User: The target is single-stranded DNA-binding protein 2: MYNKVIMIGRLTAKPEMVKTPTDKSVTRATVAVNRRFKGSNGEREADFINVVMWGRLAETLASYGTKGSLISIDGELRTRKYEKDGQTHYITEVLASSFQLLESRAQRAMRENNVSGDLSDLVLEEEELPF

The starting minibinder is: DNGIKMKYKSKEEGLRILREVAEEIKKVSPDAYKGLMSQIEDAKKAEDPEDGMQEVMYSIFSFALDLYREGNLKGMEFVLETIDEKIEFEQ

Predicted starting complex, target first:
Amino acid sequence: MYNKVIMIGRLTAKPEMVKTPTDKSVTRATVAVNRRFKGSNGEREADFINVVMWGRLAETLASYGTKGSLISIDGELRTRKYEKDGQTHYITEVLASSFQLLESRAQRAMRENNVSGDLSDLVLEEEELPF
Amino acid sequence: DNGIKMKYKSKEEGLRILREVAEEIKKVSPDAYKGLMSQIEDAKKAEDPEDGMQEVMYSIFSFALDLYREGNLKGMEFVLETIDEKIEFEQ
């Protein structure tokens, strides 16, 4: 019938890739997607969405994705099930059909560089600031 | 298209191959085996067997990733090797 996921968020960690001896690759990532409203304690909450992808997409994300990368995902919801103690359990993941990393090289380099004092050497455009 | 597709000569051959992979996975996780066998039976009943078998294959790869996340690298490697030994893929 109809199953589509579109989201933008940030990778919570370096994507995890495994591959077979003949280079059939799969990559998993978790994307933090901020909720629209802050919680009762005034802090912004996020949903943590598991995403999987195969083949070239998997290799590309594993090569270029890093913790904190701003990413857009297009895909669909997929479920897996397993049996435990006579009970069926379901795991839901997003199977990505495409993605885009939305940061420039300068933005990614600054974010990955935790050395304070070197930020003055980076060229940043004002529209690239979060606020 | 995602670029990883299982190659088989018939629905029956495809299902047989996936059952053989599941039997090997039983050695690592009886729970994963039971889930995979349930999905294989669902694929057998489907009007489009290619879609159902593709779903089982995705679940097998996802299980390898679960083992990786859990730190069971030997189990992960066993599953990935089993995939290559038993499943042919389209070019």
């Amino acid at each position: 019938m109809y199953n589509k996921v579109i989201m933008i968020g940030r990778l919570t960690a370096k994507p995890e890739m495994v591959k077979t001896p003949t280079d059939k690759s799969v990559t998993r990532a978790t994307v933090a997607v901020n909720r629209r409203f802050k919680g009762s304690n005034g802090e912004r909450e996020a949903d943590f969405i598991n995403v999987v992808m195969w083949g070239r997409l998997a290799e590309t994300l594993a090569s270029y994705g890093t913790k904190g990368s701003l990413i857009s995902i297009d895909g669909e919801l997929r479920t897996r099930k397993y049996e435990k103690d006579g009970q069926t359990h379901y795991i839901t993941e997003v199977l990505a059909s495409s993605f885009q990393l939305l940061e420039s090289r300068a933005q990614r380099a600054m974010r990955e560089n935790n050395v304070s004092g070197d930020l003055s050497d980076l060229v940043l455009e004002e529209e690239e600031l979060p606020f | 298209d995602n670029g990883i597709k299982m190659k088989y000569k018939s629905k029956e051959e495809g299902l047989r191959i996936l059952r053989e992979v599941a039997e090997e996975i039983k050695k690592v996780s009886p729970d994963a085996y039971k889930g995979l066998m349930s999905q294989i039976e669902d694929a057998k009943k489907a009007e489009d067997p290619e879609d159902g078998m593709q779903e089982v294959m995705y679940s097998i790869f996802s299980f390898a990733l679960d083992l990786y996340r859990e730190g069971n690298l030997k189990g992960m490697e066993f599953v990935l090797e089993t995939i290559d030994e038993k499943i042919e893929f389209e070019q």

Advisor: Every structure and outcome here is a computed prediction, with no lab measurement behind it.

User: The first step is F61V. The binder's F61, on helix 3, rests against target T20, K24, V26 and W54. Does this tighten or loosen the modelled complex?

Advisor: It loosens it greatly, leaving no reliable placement for the binder. Valine is probably too small to span the surface that the ring covers.

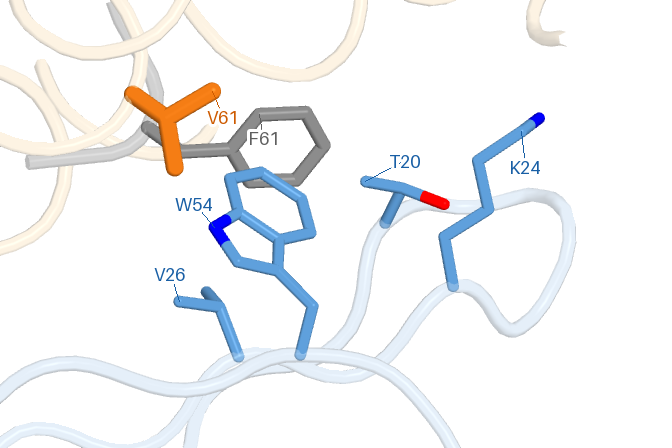
F61V near target T20, K24, V26 and W54, with the old side chain gray, the new one orange and target residues blue. These views use one predicted model apiece and draw its polar contacts as dashes; the text goes by what most predictions agree on, which may be fewer bonds.

User: L80, on binder helix 4, touches target V18, K19 and T20. What would you anticipate from L80P?

Advisor: A steep decline in predicted binding, with no dependable pose. Proline may distort the helix as well as removing leucine's packing.

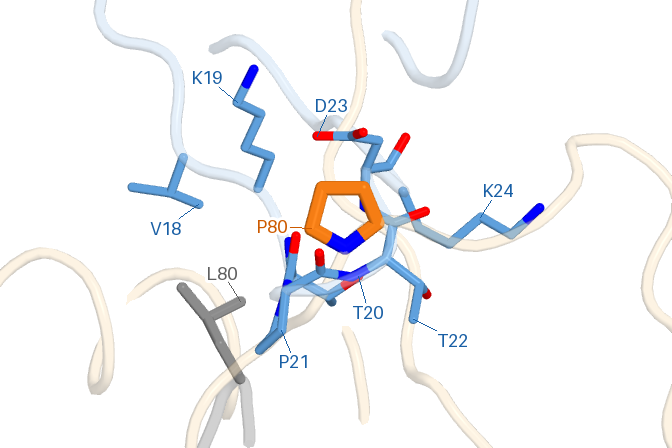
L80P overlaid on the earlier pose, beside target V18, K19 and T20.

User: Binder L65 lies against target E16, V18, V26 and R28, while binder F63 has no steady target contact. Is F63V/L65V harmful or helpful?

Advisor: Very harmful, apparently: the model cannot settle on a complex. Shortening L65 may leave a gap, and replacing F63 may disturb the binder's fold, but the effects cannot be separated.

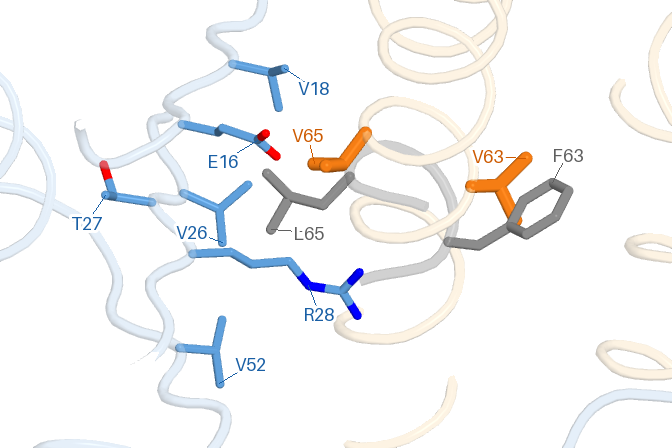
F63V/L65V with target E16, V18, V26 and R28.

User: F61S/D84R replaces the ring beside target W54 along with binder D84, which hydrogen-bonds to target T20 and T22. Is the modelled complex tighter or looser?

Advisor: Much looser, with an uncertain arrangement. Serine lacks the ring's bulk and arginine cannot accept aspartate's hydrogen bonds, so either could be responsible. The starting design remains the current lead.

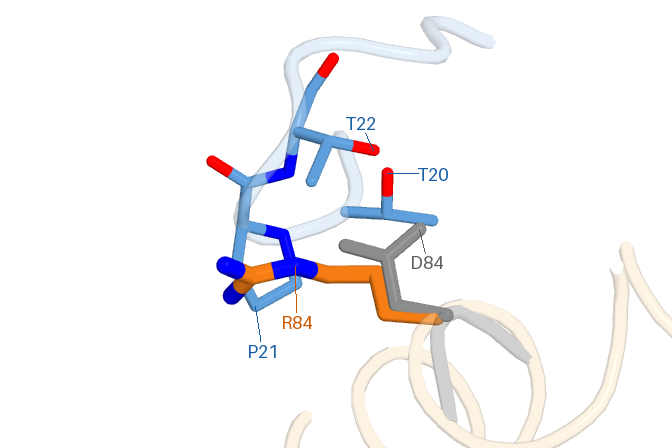
D84R overlaid on the earlier pose, near target T20, P21 and T22.

User: Binder Y58 touches target W54 and L95, while S62 touches target R80 and has a backbone hydrogen bond to R28. What do you expect from Y58L/S62M?

Advisor: A large improvement in predicted binding, making this the current lead. L58 sits against target V52 and W54, and M62 reaches V26, V52 and R80. Together they probably cover this hydrophobic strand surface better, though neither can be credited alone.

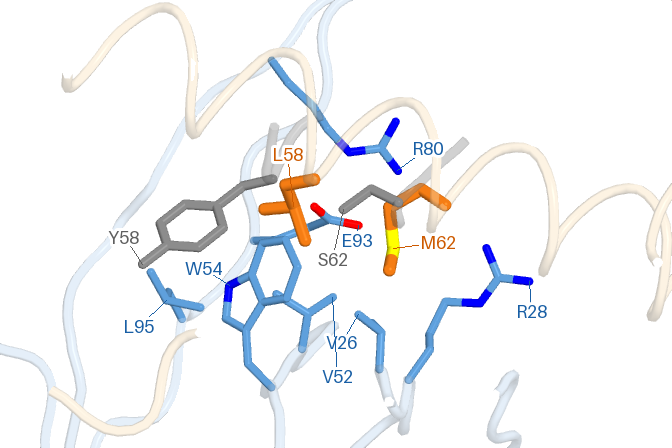
Y58L/S62M among target V26, V52, W54, R80 and L95.

User: Binder D42 forms a salt bridge with target K81, and L65 now contacts target E16, M17, V18 and R28. Does D42E/L65D help or harm?

Advisor: It harms predicted binding severely, and no trustworthy pose remains. D42E keeps its charge, so the likelier cause is L65D, which puts a carboxylate by the target's nonpolar V18 and acidic E16. This step does not isolate it.

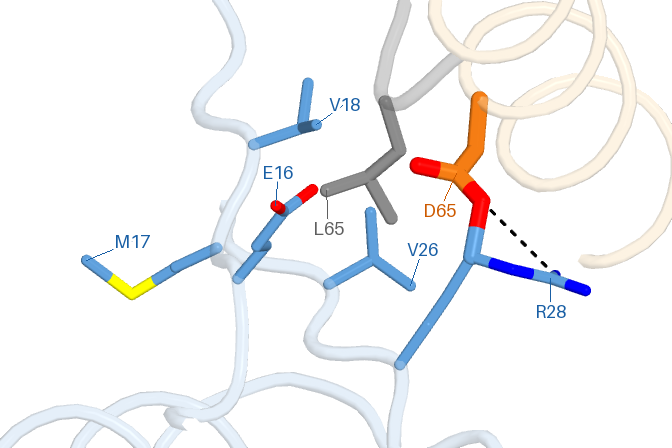
L65D beside target E16, M17, V18 and R28.

User: Binder L58 leans on target V52 and W54. In the model, does L58I tighten or loosen the complex?

Advisor: It loosens it. I58 keeps W54 but loses V52. Binder I4 also loses target S25 and G55, and binder M57 loses W54. Branching nearer the backbone seems to fit less well here.

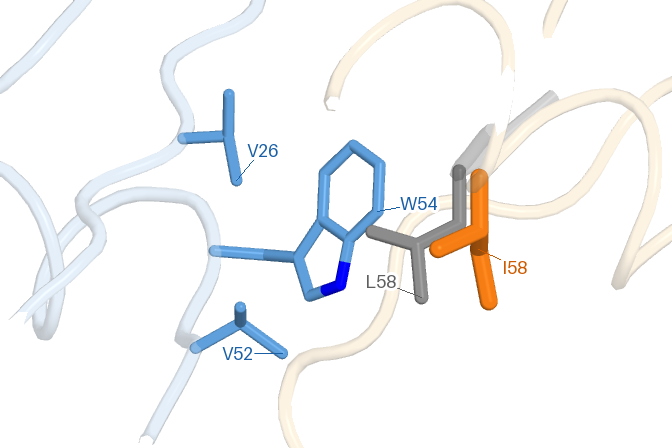
L58I with target V26, V52 and W54.

User: Binder D66 makes a salt bridge with target R28. What outcome would you anticipate for D66Y?

Advisor: A sharp drop in predicted binding, with no clear docking position. Tyrosine gives up the charge pairing and may also crowd the site.

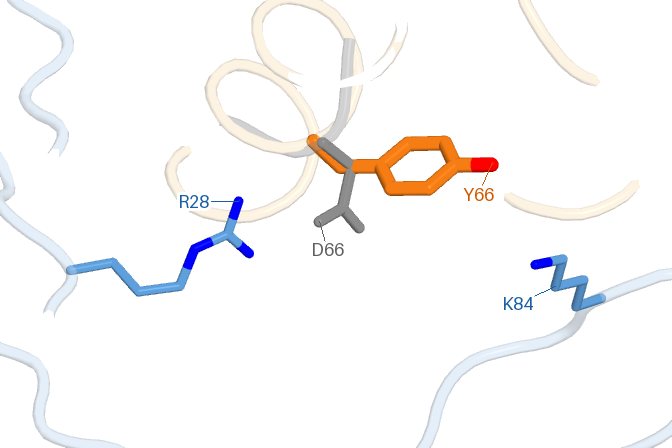
D66Y overlaid on the earlier pose, with target R28 and K84.

User: Binder M62 touches target V26, V52 and R80, while binder I17 makes no lasting target contact. Is I17N/M62L harmful or helpful?

Advisor: Neither, by the prediction, so it is not carried forward. L62 meets target R28, V52 and R80, and binder L58 picks up V26. Leucine seems a workable replacement, unless the two substitutions offset each other.

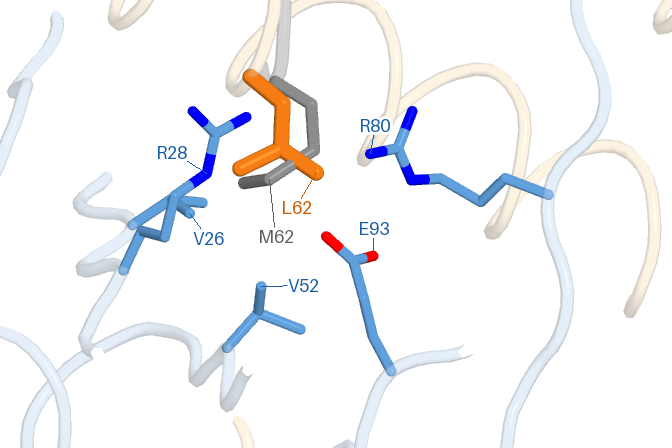
M62L among target V26, R28, V52 and R80.

User: Binder E55 lies along target R78 and forms a salt bridge with it. Does E55M make the modelled complex tighter or looser?

Advisor: Tighter, and it joins the current lead. M55 still lies along R78, without the salt bridge, while binder M62 loses target V26. The contacts do not explain the gain, although methionine may suit the nonpolar stem of arginine.

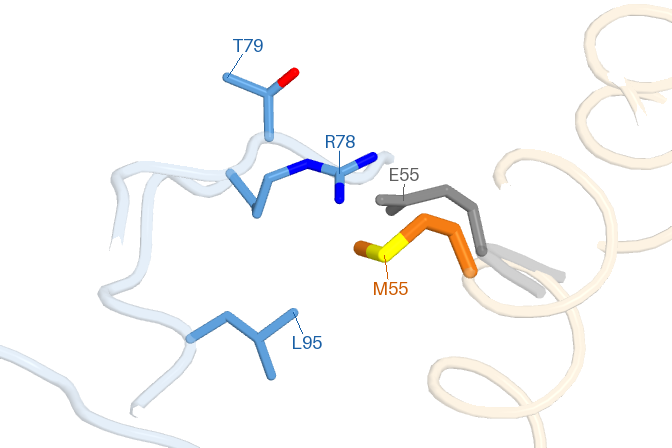
E55M near target R78, T79 and L95.

User: Binder Y68 has no consistent target contact in the current lead. What would you expect from Y68K?

Advisor: An improvement in predicted binding, so it is kept too. K68 hydrogen-bonds to the backbone of target M17. Binder A64 also gains contact with target V18, and L65 a backbone hydrogen bond to R28. The flexible lysine may help seat this end of helix 3.

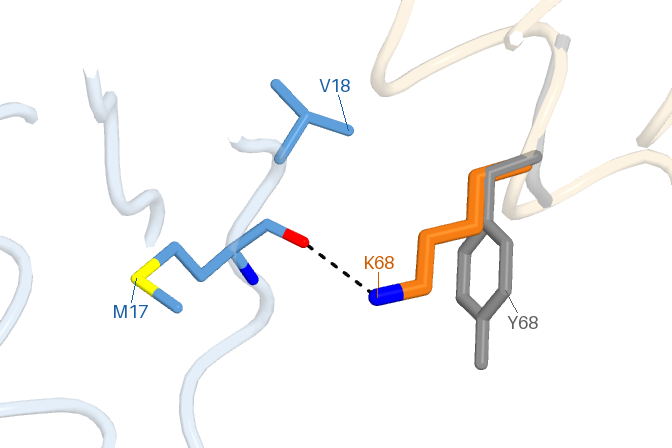
Y68K beside target M17 and V18.

User: N2, in a binder loop, touches target L57 and hydrogen-bonds to the backbone of S97. Does N2G help or harm?

Advisor: Apparently neither in the model, and N2 stays. G2 only grazes target R56, which suggests that the asparagine's contacts contribute little.

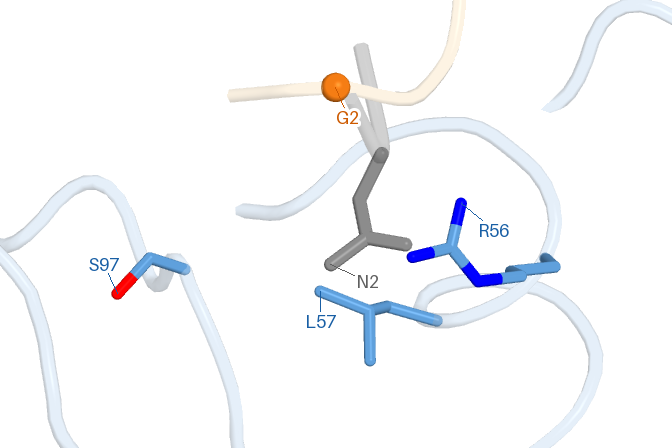
N2G with target R56, L57 and S97.

User: Binder Q54 just brushes target W54. Does Q54I tighten or loosen the complex?

Advisor: Neither; the modelled complex is about as tight, so Q54 is retained. Isoleucine also only skims W54, probably too lightly for its hydrophobicity to matter.

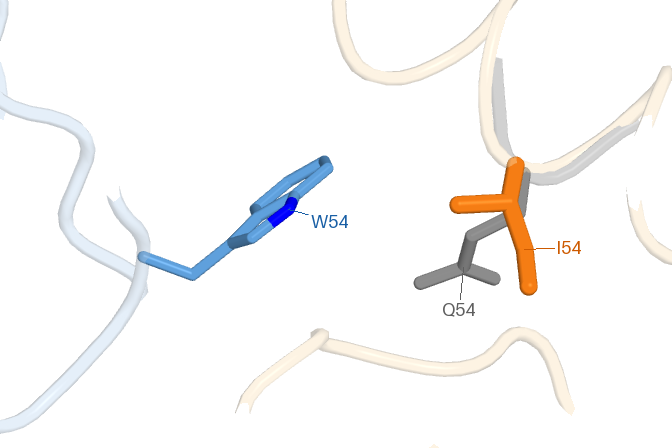
Binder Q54I next to target W54.

User: Binder I4 nestles against target K24, S25, W54 and G55. What do you anticipate from I4Q?

Advisor: Essentially no change in predicted binding, so the current lead stands. Q4 keeps those neighbours and adds a hydrogen bond to the S25 backbone. That bond may merely repay the cost of taking a polar group out of water.

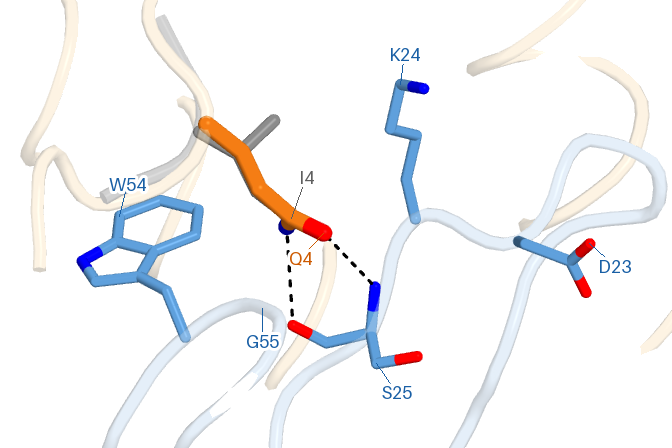
I4Q among target K24, S25, W54 and G55.

User: Binder G3 makes only glancing contact with target W54. Is G3I harmful or helpful?

Advisor: Neither, according to the model, and it is not kept. I3 hardly reaches W54 either, so the extra bulk seems to add no useful packing.

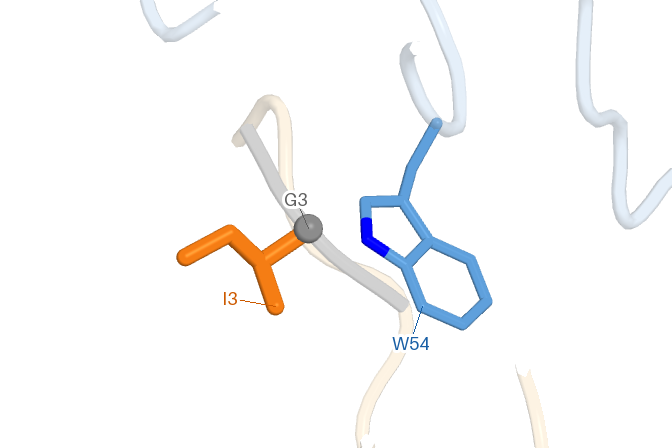
G3I near target W54.

User: Binder L80 covers target V18, K19 and T20, and I83 also touches T20. Does L80T/I83Y tighten or loosen the modelled complex?

Advisor: It loosens it drastically, leaving no convincing pose. Threonine may cover too little of the strand, or tyrosine may be too large beside T20; the pair cannot tell us which.

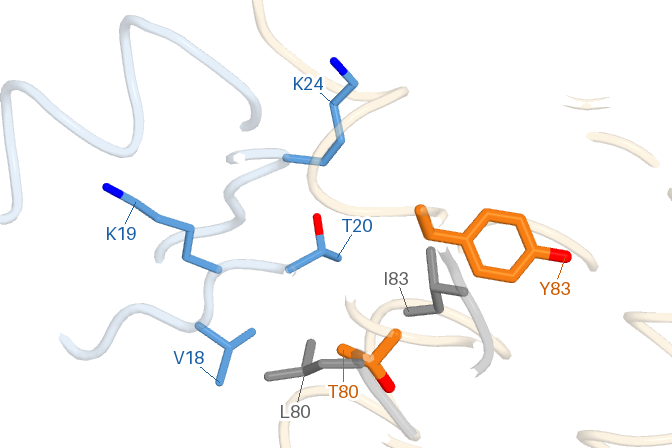
L80T/I83Y overlaid on the earlier pose, with target V18, K19, T20 and K24.

User: Which design ranks best overall?

Advisor: The one carrying E55M/Y58L/S62M/Y68K, predicted to bind far better than the start: DNGIKMKYKSKEEGLRILREVAEEIKKVSPDAYKGLMSQIEDAKKAEDPEDGMQMVMLSIFMFALDLKREGNLKGMEFVLETIDEKIEFEQ

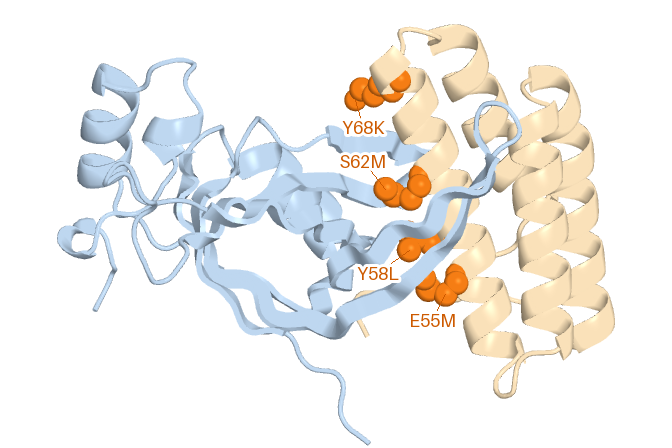
The final complex, with the target pale blue, the binder pale orange and side chains that differ from the start as orange spheres.

User: What does this target want from a binder?

Advisor: The predictions favor a hydrophobic face on binder helix 3, laid across target V18, V26, V52 and W54. That means phenylalanine at 61, leucine rather than isoleucine at 58, methionine or possibly leucine at 62, and probably leucine at 65. On helix 4, L80 and I83 extend the packing around target T20.

Around that face, they favor aspartate at 66 to pair with target R28, methionine over glutamate at 55 against R78, and lysine at 68 to reach the M17 backbone. Binder D84, which hydrogen-bonds to target T20 and T22, also looks worth keeping, though it is never changed alone.

They argue against shrinking the central hydrophobic side chains or making them polar, putting proline at 80, or trading the charge at 66 for an aromatic ring. The substitutions tried at binder positions 2, 3, 4 and 54 make little difference to predicted binding.